The target is the protein with UniProt accession Q54MT0: MRPISLRLHERPITQVLFNREGDLLFVAAKDKLVSLWYTTNGERIGSYQCGGVVYSIDVSQDSKYLITASADAKARVWDVSSGRQLDSTDFEVSARSIEFSQGDKQILVVTDQVMGCQAKIHVFDFDKDEVRKLNKSYTLPSPQCKITQATWGPLNKTIFASCEDGAVRIYCTEKRELIKTILDHNKLVTRIEWTKHRIMFMTCSKDGTAKLYDTKTLKLLRTFDTGRPINAAGISPLKPHVILGGGQSAESVTTTKVDASQFKVRFFHIVYGEELGGLIGHIGPVHSICFTPDGKTFATGGEEGLVQVNHLDESYFEFDDDLVYNPPVQH

The starting binder is a nanobody, numbered sequentially along its chain: QVQLVESGGGLVQPGGSLRLSCAASGFTFSKYDMTWVRQAPGKGPEWIATIWSGGSTMYDDSTKGRFTISRDNAKNTLYLQMTSLKPEDTALYYCAKETWTHNPEGQYTFDYRGPGTQVTVSS

Predicted starting complex, target first:
Amino acid sequence: MRPISLRLHERPITQVLFNREGDLLFVAAKDKLVSLWYTTNGERIGSYQCGGVVYSIDVSQDSKYLITASADAKARVWDVSSGRQLDSTDFEVSARSIEFSQGDKQILVVTDQVMGCQAKIHVFDFDKDEVRKLNKSYTLPSPQCKITQATWGPLNKTIFASCEDGAVRIYCTEKRELIKTILDHNKLVTRIEWTKHRIMFMTCSKDGTAKLYDTKTLKLLRTFDTGRPINAAGISPLKPHVILGGGQSAESVTTTKVDASQFKVRFFHIVYGEELGGLIGHIGPVHSICFTPDGKTFATGGEEGLVQVNHLDESYFEFDDDLVYNPPVQH
Amino acid sequence: QVQLVESGGGLVQPGGSLRLSCAASGFTFSKYDMTWVRQAPGKGPEWIATIWSGGSTMYDDSTKGRFTISRDNAKNTLYLQMTSLKPEDTALYYCAKETWTHNPEGQYTFDYRGPGTQVTVSS
């Protein structure tokens, strides 16, 4: 695999994201900038500048609207093609996570917990035909801890929140109440990723594990133990594969070459649990991984500001040919 | 020091044509993406088109099909061929390094250094 390297950002990457067609790549970073690129050749289309660190982004299904959550306590709606800001809303504290509902009728926003202000999960109506795109909102009961991400469950009937205390908290959108707490990690849950059709989800944690669950039953199906903090996962929509990324920052870089393998992204078979391989390319912790919807391309974003776009070849699609069944070890 | 000098503007009737030029110096022109921007009186900057260092192009929808961006790396020159001009195209035209950025205030920002060249479309 020969990655395309994108080197615009000089501060940590917070998120990489493909649109539904997979032809556009959005990159958010701590330099207050979201950059937009063509996937196939890595040419930069434009940029969206926020007033603070951009923690989270999402794009509408029609690829017309970009939403951003940033440290300047704003959520913003942008016209993707022109770059114009179409709407914004203010919070009391930083916006940390943002996501369109399935069907783009609502937007989910998480705000930070600081002294005197509890973390909140906000739900806005999104109305693309109105001057005010962000309208009528409500909040869910606070989990009373920091929330790293909130994401829509299947059919928008639930909201899953990954939390600093190691919990995943699940809310009913109709009743607007907490309905389940999963406390299987002993450190901060960094990310929740969905399989195709949301039949399973994966949690990533600073405890060095990723955990795969059945969405309907909430049963733990498999634990992947990497021995290093996991910041991100990419779940292939095409193969039963997951890519895990993370690592600890090497603050004291010596003049000798640091072993870059500690920041490699690692491939696992979801059913068999076997490690399939890895890619070296980042010289710092990996913070975000995303597949294109066709499963033929993935992008990684690192703390050093590097983004790599990997177009998968025949060797990737051959990983499974020699596998022996290896049953899961968890209950 | 980076210098960009625009030329080729003028008064033209609706339906007419003009070719704008931008002479670049003070940087390695062939390594940079280049952009045409316009600004009508009382309005903010408007992105028109970008040509990448490799020669690919992209256009704003309002000018797509009427305007053609091109470059000559040997002459360090950027061009905009405009056809089927309309009164709405009346503006001061600038060239800039890099593609568009939209700032938090909802305005395009561009790095343009020259005086621009005026295009006036009037009967």

All structures and binding effects described here are computed, and none has been measured.

## Trial 1: Asp33Val

Asp33Val, in the binder's CDR1, is predicted to be a neutral change. Neither aspartate nor valine holds a steady contact with the target, and the differences appear elsewhere. Binder Trp47 and Met58 come to rest on target Ser82 and Ser81, respectively, and binder Ser53 gains a hydrogen bond to target Glu43. In exchange, binder Trp52 stops packing against target Arg44, and binder Trp100 loses both its packing and its hydrogen bond with target Ile45. Gains and losses seem to cancel, and the starting design stays.

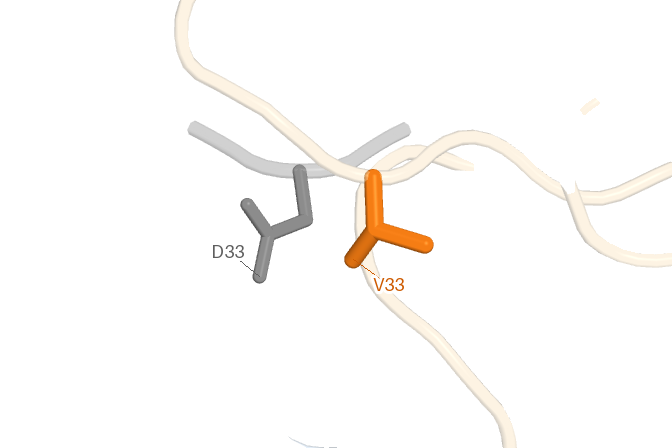
Asp33Val, with the old side chain in gray and the new one in orange; target residues, blue in close-ups, are too distant to be drawn here. These views use one predicted model apiece and draw its polar contacts as dashes; the text goes by what most predictions agree on, which may be fewer bonds.

## Trial 2: Asp33Thr

Swapping in Asp33Thr is expected to leave the nanobody about as good a binder as the start. Threonine likewise finds no lasting partner on the target. Binder Ser53 again bonds to target Glu43, binder Asp60 forms a salt bridge with target Arg84, and the backbone of binder Thr99 bonds to target Arg44, while binder Trp100 loses its packing against target Ile45. These added polar contacts bring no clear advantage, and the replacement is not kept.

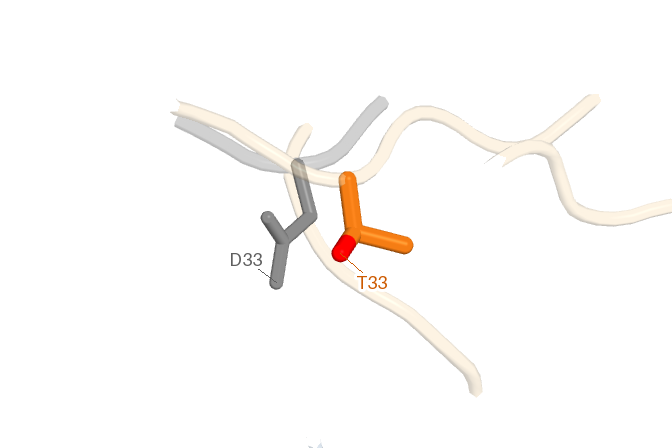
Asp33Thr, with no target residue near enough to draw.

## Trial 3: Trp100Ala

Trp100Ala, in CDR3, is computed to be strongly unfavorable for binding. In the starting design, the tryptophan lies against target Ile45, Gly46, Ser47 and Tyr48 on a strand, and Ser82 and Gly83 in a loop. Its side chain donates a hydrogen bond to the backbone of Ile45, and its main chain pairs with that of Ser47. With alanine, the binder can no longer be placed reliably. A methyl group presumably cannot fill the space that the indole occupies between strand and loop, and Trp100 stays.

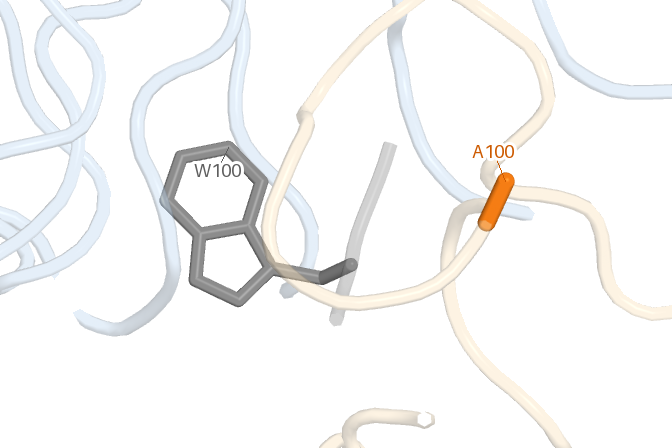
Trp100Ala, with the old binder laid onto the new pose and no target residue close enough to show.

## Trial 4: Asp33Ala

Asp33Ala gives a better predicted binder than the start. Like the aspartate it replaces, alanine makes no steady target contact in this model. Elsewhere, binder Trp47 settles on target Ser82, binder Ser53 bonds to target Glu43, and binder Asp60 forms the salt bridge with target Arg84. The losses at binder Trp52 and Trp100 match those seen with valine.

Removing the charge cannot be the whole explanation, since valine and threonine also remove it. Only alanine brings these three gains together, which suggests that a small, unbranched side chain lets the surrounding surface fit better. This variant becomes the best design so far.

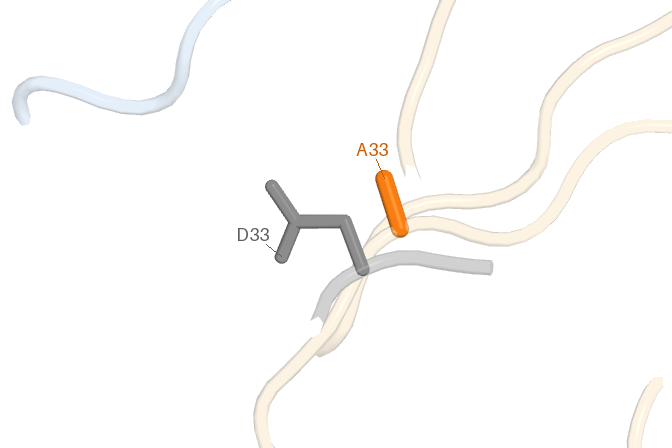
Asp33Ala, with no target residue within drawing distance.

## Trial 5: Met58Glu

Swapping in Met58Glu, in CDR2, is predicted to leave a far weaker binder than the best design so far. Methionine rests against target Ile45, whereas the glutamate variant has no well-defined position on the target. One plausible cause is the cost of stripping water from a carboxylate beside a hydrophobic side chain. Met58 is retained.

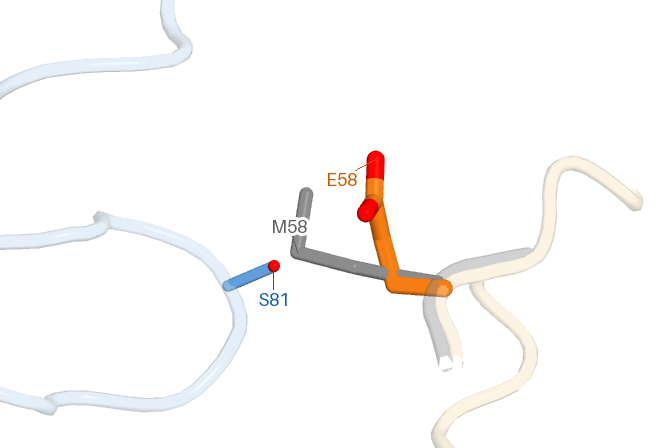
Met58Glu, with the old binder superimposed on the new pose and target Ser81 shown.

## Trial 6: Thr99Val

Thr99Val, in CDR3, is modelled as highly unfavorable for binding. Threonine touches target Arg44 and Ile45, bonding to Arg44 through its main chain and to the backbone of Ile45 through its hydroxyl. Valine has almost the same shape but carries a methyl in place of that hydroxyl, and no dependable complex emerges. The comparison points to the side-chain hydrogen bond as an important anchor, and Thr99 stays.

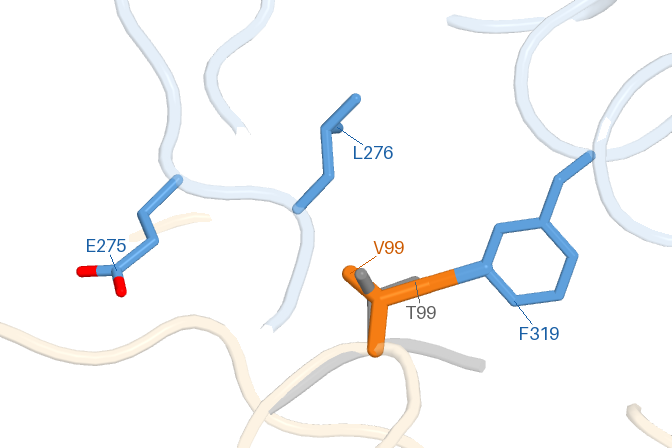
Thr99Val, with the old binder laid onto the new pose and target Glu275, Leu276 and Phe319 drawn.

## Trial 7: Asn103Tyr

Asn103Tyr, also in CDR3, gives a much worse predicted binder. The asparagine only grazes target Gln49, yet with tyrosine the placement of the whole binder becomes uncertain. The contacts do not explain so large an effect, although the ring may crowd its neighbors or alter the loop's shape. The replacement is dropped.

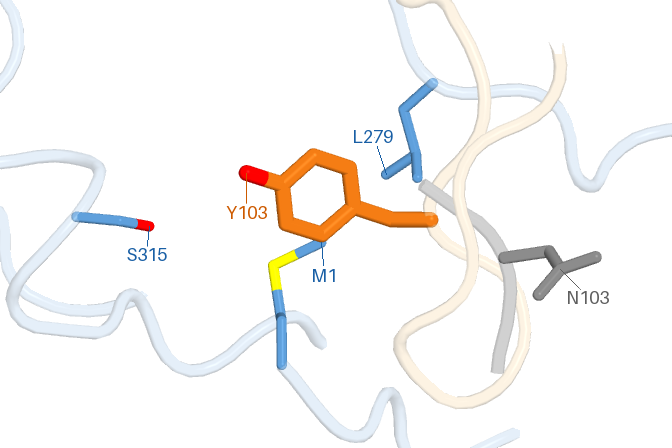
Asn103Tyr, with the old binder overlaid on the new pose and target Met1, Leu279 and Ser315 drawn.

## Trial 8: Pro104Arg

Swapping in Pro104Arg is expected to weaken binding greatly. This CDR3 proline sits against target Gln49 and Cys50, where the strand gives way to a loop. With arginine, no convincing binding mode is found. A long, positively charged side chain may be hard to accommodate at this spot, and Pro104 remains.

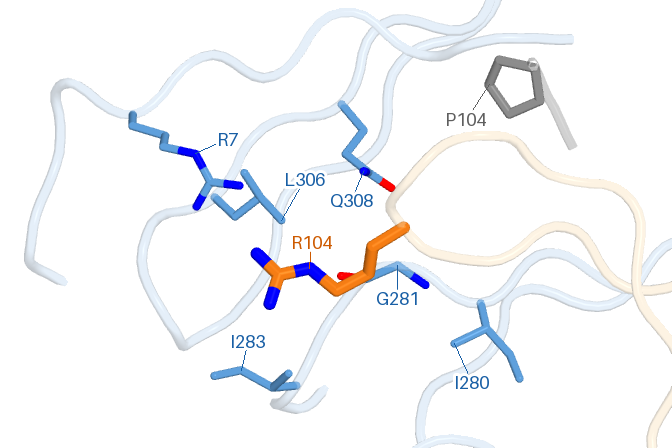
Pro104Arg, with the old binder laid onto the new pose and target residues including Arg7, Ile280, Ile283 and Leu306.

## Trial 9: Trp52Phe

Trp52Phe, in CDR2, is computed to be favorable for binding. Tryptophan lies against target Tyr38, Glu43 and Ile45 and donates a hydrogen bond to the backbone of target Arg44. Phenylalanine gives up that bond but keeps all three packing partners. Meanwhile, the backbone of binder Ser53 gains a bond to target Glu43, and binder Met58 reaches target Ser81. The smaller ring seems to let CDR2 seat more closely, outweighing the lost bond. Trp52Phe joins Asp33Ala in the best design so far.

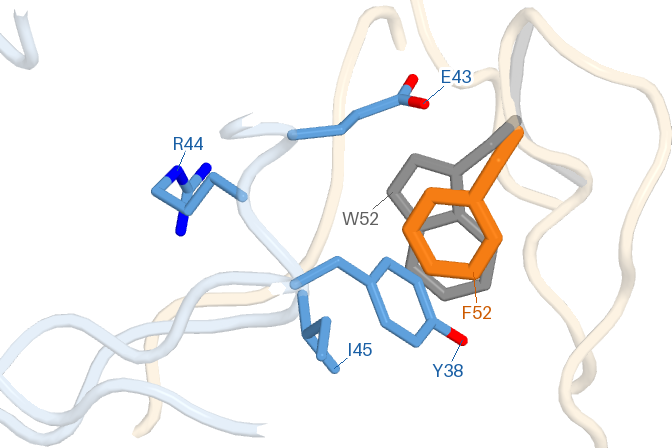
Trp52Phe beside target Tyr38, Glu43, Arg44 and Ile45.

## Trial 10: His102Tyr

His102Tyr, in CDR3, yields a better predicted binder. Both residues pair their main chain with the backbone of target Ser47 and Gln49, and both lie against target Gly83 and Arg84. Histidine's hydrogen bond to the backbone of Gly83 disappears and no new contact replaces it, so the contacts alone do not account for the gain. The larger ring may simply cover the target loop better. His102Tyr is carried forward.

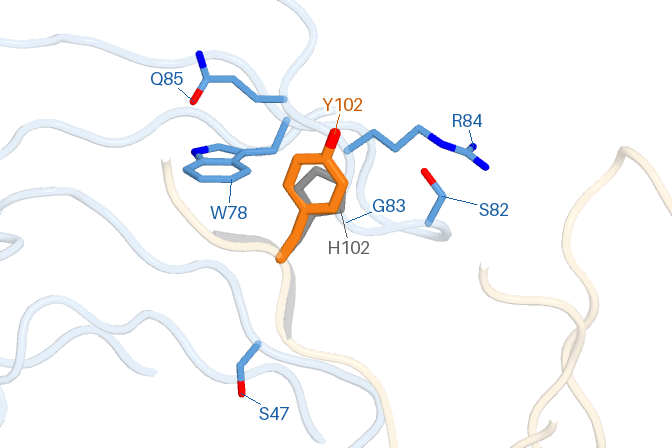
His102Tyr among target Ser47, Trp78, Ser82, Gly83, Arg84 and Gln85.

## Trial 11: Trp100Tyr

Swapping in Trp100Tyr is predicted to leave a much weaker binder. In the best design so far, the tryptophan spans target Gly46, Ser47, Tyr48, Ser82 and Gly83, while its main chain bonds to target Arg44 and Ser47. The tyrosine variant cannot be positioned with confidence. Taken with the alanine result, this suggests that the site needs the breadth and shape of an indole, which a single aromatic ring does not supply. Trp100 is kept.

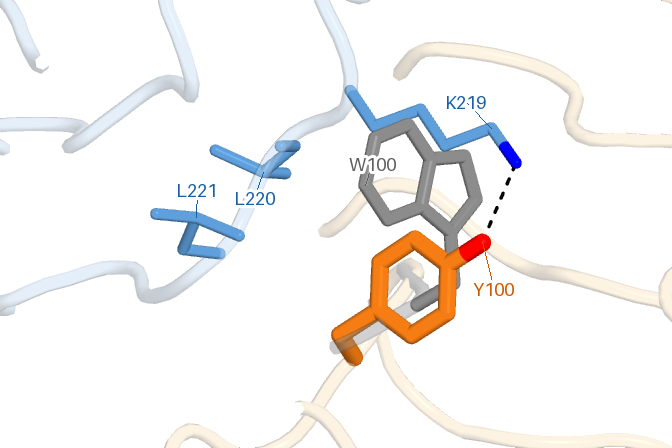
Trp100Tyr, with the old binder superimposed on the new pose and target Lys219, Leu220 and Leu221 shown.

## Trial 12: Pro104His

Pro104His is modelled as a roughly neutral change. Proline packs against target Gln49 and Cys50, while histidine shifts to Cys50 and Gly51. Histidine also has the amide hydrogen that proline lacks, and its main chain pairs with that of Gln49. Binder Asn103 and Tyr108 gain packing against target Gln49 and Arg84, respectively. However, a backbone hydrogen bond that binder Ala33 by now makes to target Glu43 is lost, as is the contact of binder Met58 with target Ser81.

Proline thus appears dispensable, and the earlier result probably reflects arginine itself. With no clear gain, Pro104 stays.

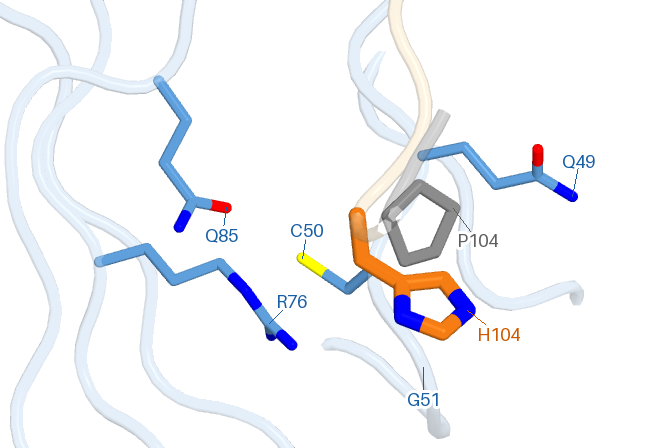
Pro104His with target Gln49, Cys50, Gly51, Arg76 and Gln85.

## Trial 13: Met58Thr

Met58Thr has essentially no computed effect on binding. Methionine reaches target Ile45 and Ser81, whereas the shorter threonine only brushes target Tyr38. Elsewhere, binder Asn103 gains packing against target Gln49. Methionine's contacts therefore seem expendable, which supports charge as the likelier problem with glutamate. The best design so far is unchanged.

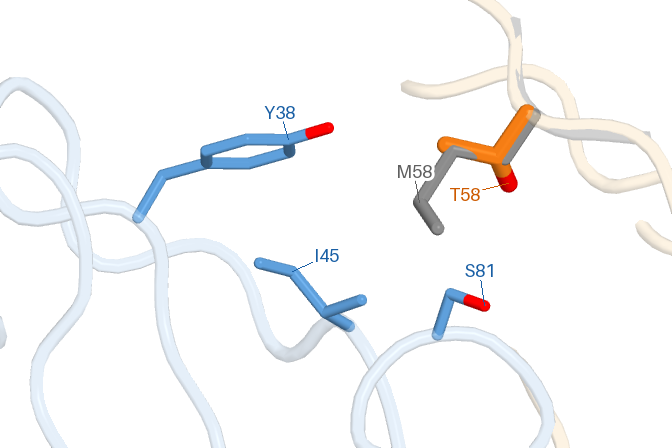
Met58Thr near target Tyr38, Ile45 and Ser81.

## Trial 14: Thr99Gln

Thr99Gln gives a worse predicted binder. Glutamine preserves both of threonine's hydrogen bonds, to target Arg44 and to the backbone of target Ile45, but its packing moves from Arg44 and Ile45 to Ile45 and Gly46. Keeping the side-chain bond may be why it fares less badly than valine, while its greater length and flexibility probably make for a looser fit than threonine's. Thr99 is retained.

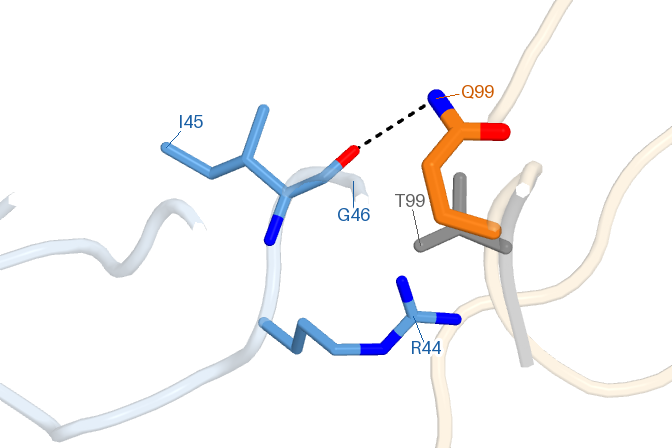
Thr99Gln alongside target Arg44, Ile45 and Gly46.

## The final design

The best design overall is Asp33Ala + Trp52Phe + His102Tyr, which is predicted to bind far better than the start.

Its sequence is: QVQLVESGGGLVQPGGSLRLSCAASGFTFSKYAMTWVRQAPGKGPEWIATIFSGGSTMYDDSTKGRFTISRDNAKNTLYLQMTSLKPEDTALYYCAKETWTYNPEGQYTFDYRGPGTQVTVSS

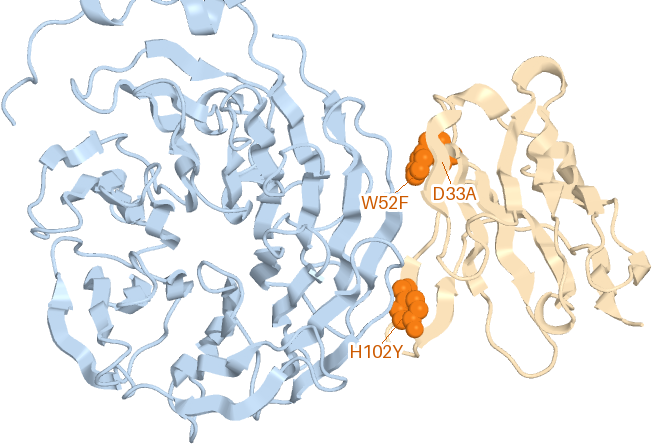
The whole final complex, with the target in pale blue, the binder in pale orange and the side chains from Asp33Ala + Trp52Phe + His102Tyr as orange spheres.

## What this target wants from a binder

The predictions favor a CDR3 that runs along the target strand from Ile45 to Gln49, pairing with its backbone while aromatic side chains cover the neighboring loop from Ser82 to Arg84. Binder positions 99, 100 and 102 carry this core. Position 99 does best with threonine, which is compact and able to hydrogen-bond, position 100 with tryptophan, and position 102 with tyrosine in preference to histidine.

Around the core, the models prefer phenylalanine at binder position 52, against target Tyr38, Glu43 and Ile45. They also prefer alanine at position 33, which is accompanied by framework contacts from binder Trp47 and Asp60 to the target loop. At positions 52 and 102, the fit of the ring appears to matter more than a side-chain hydrogen bond.

Binder position 58 accepts methionine or threonine, and position 104 proline or histidine. The predictions argue against glutamate at 58, arginine at 104 and tyrosine at 103, against valine or glutamine at 99, and against trading the indole at 100 for a smaller side chain.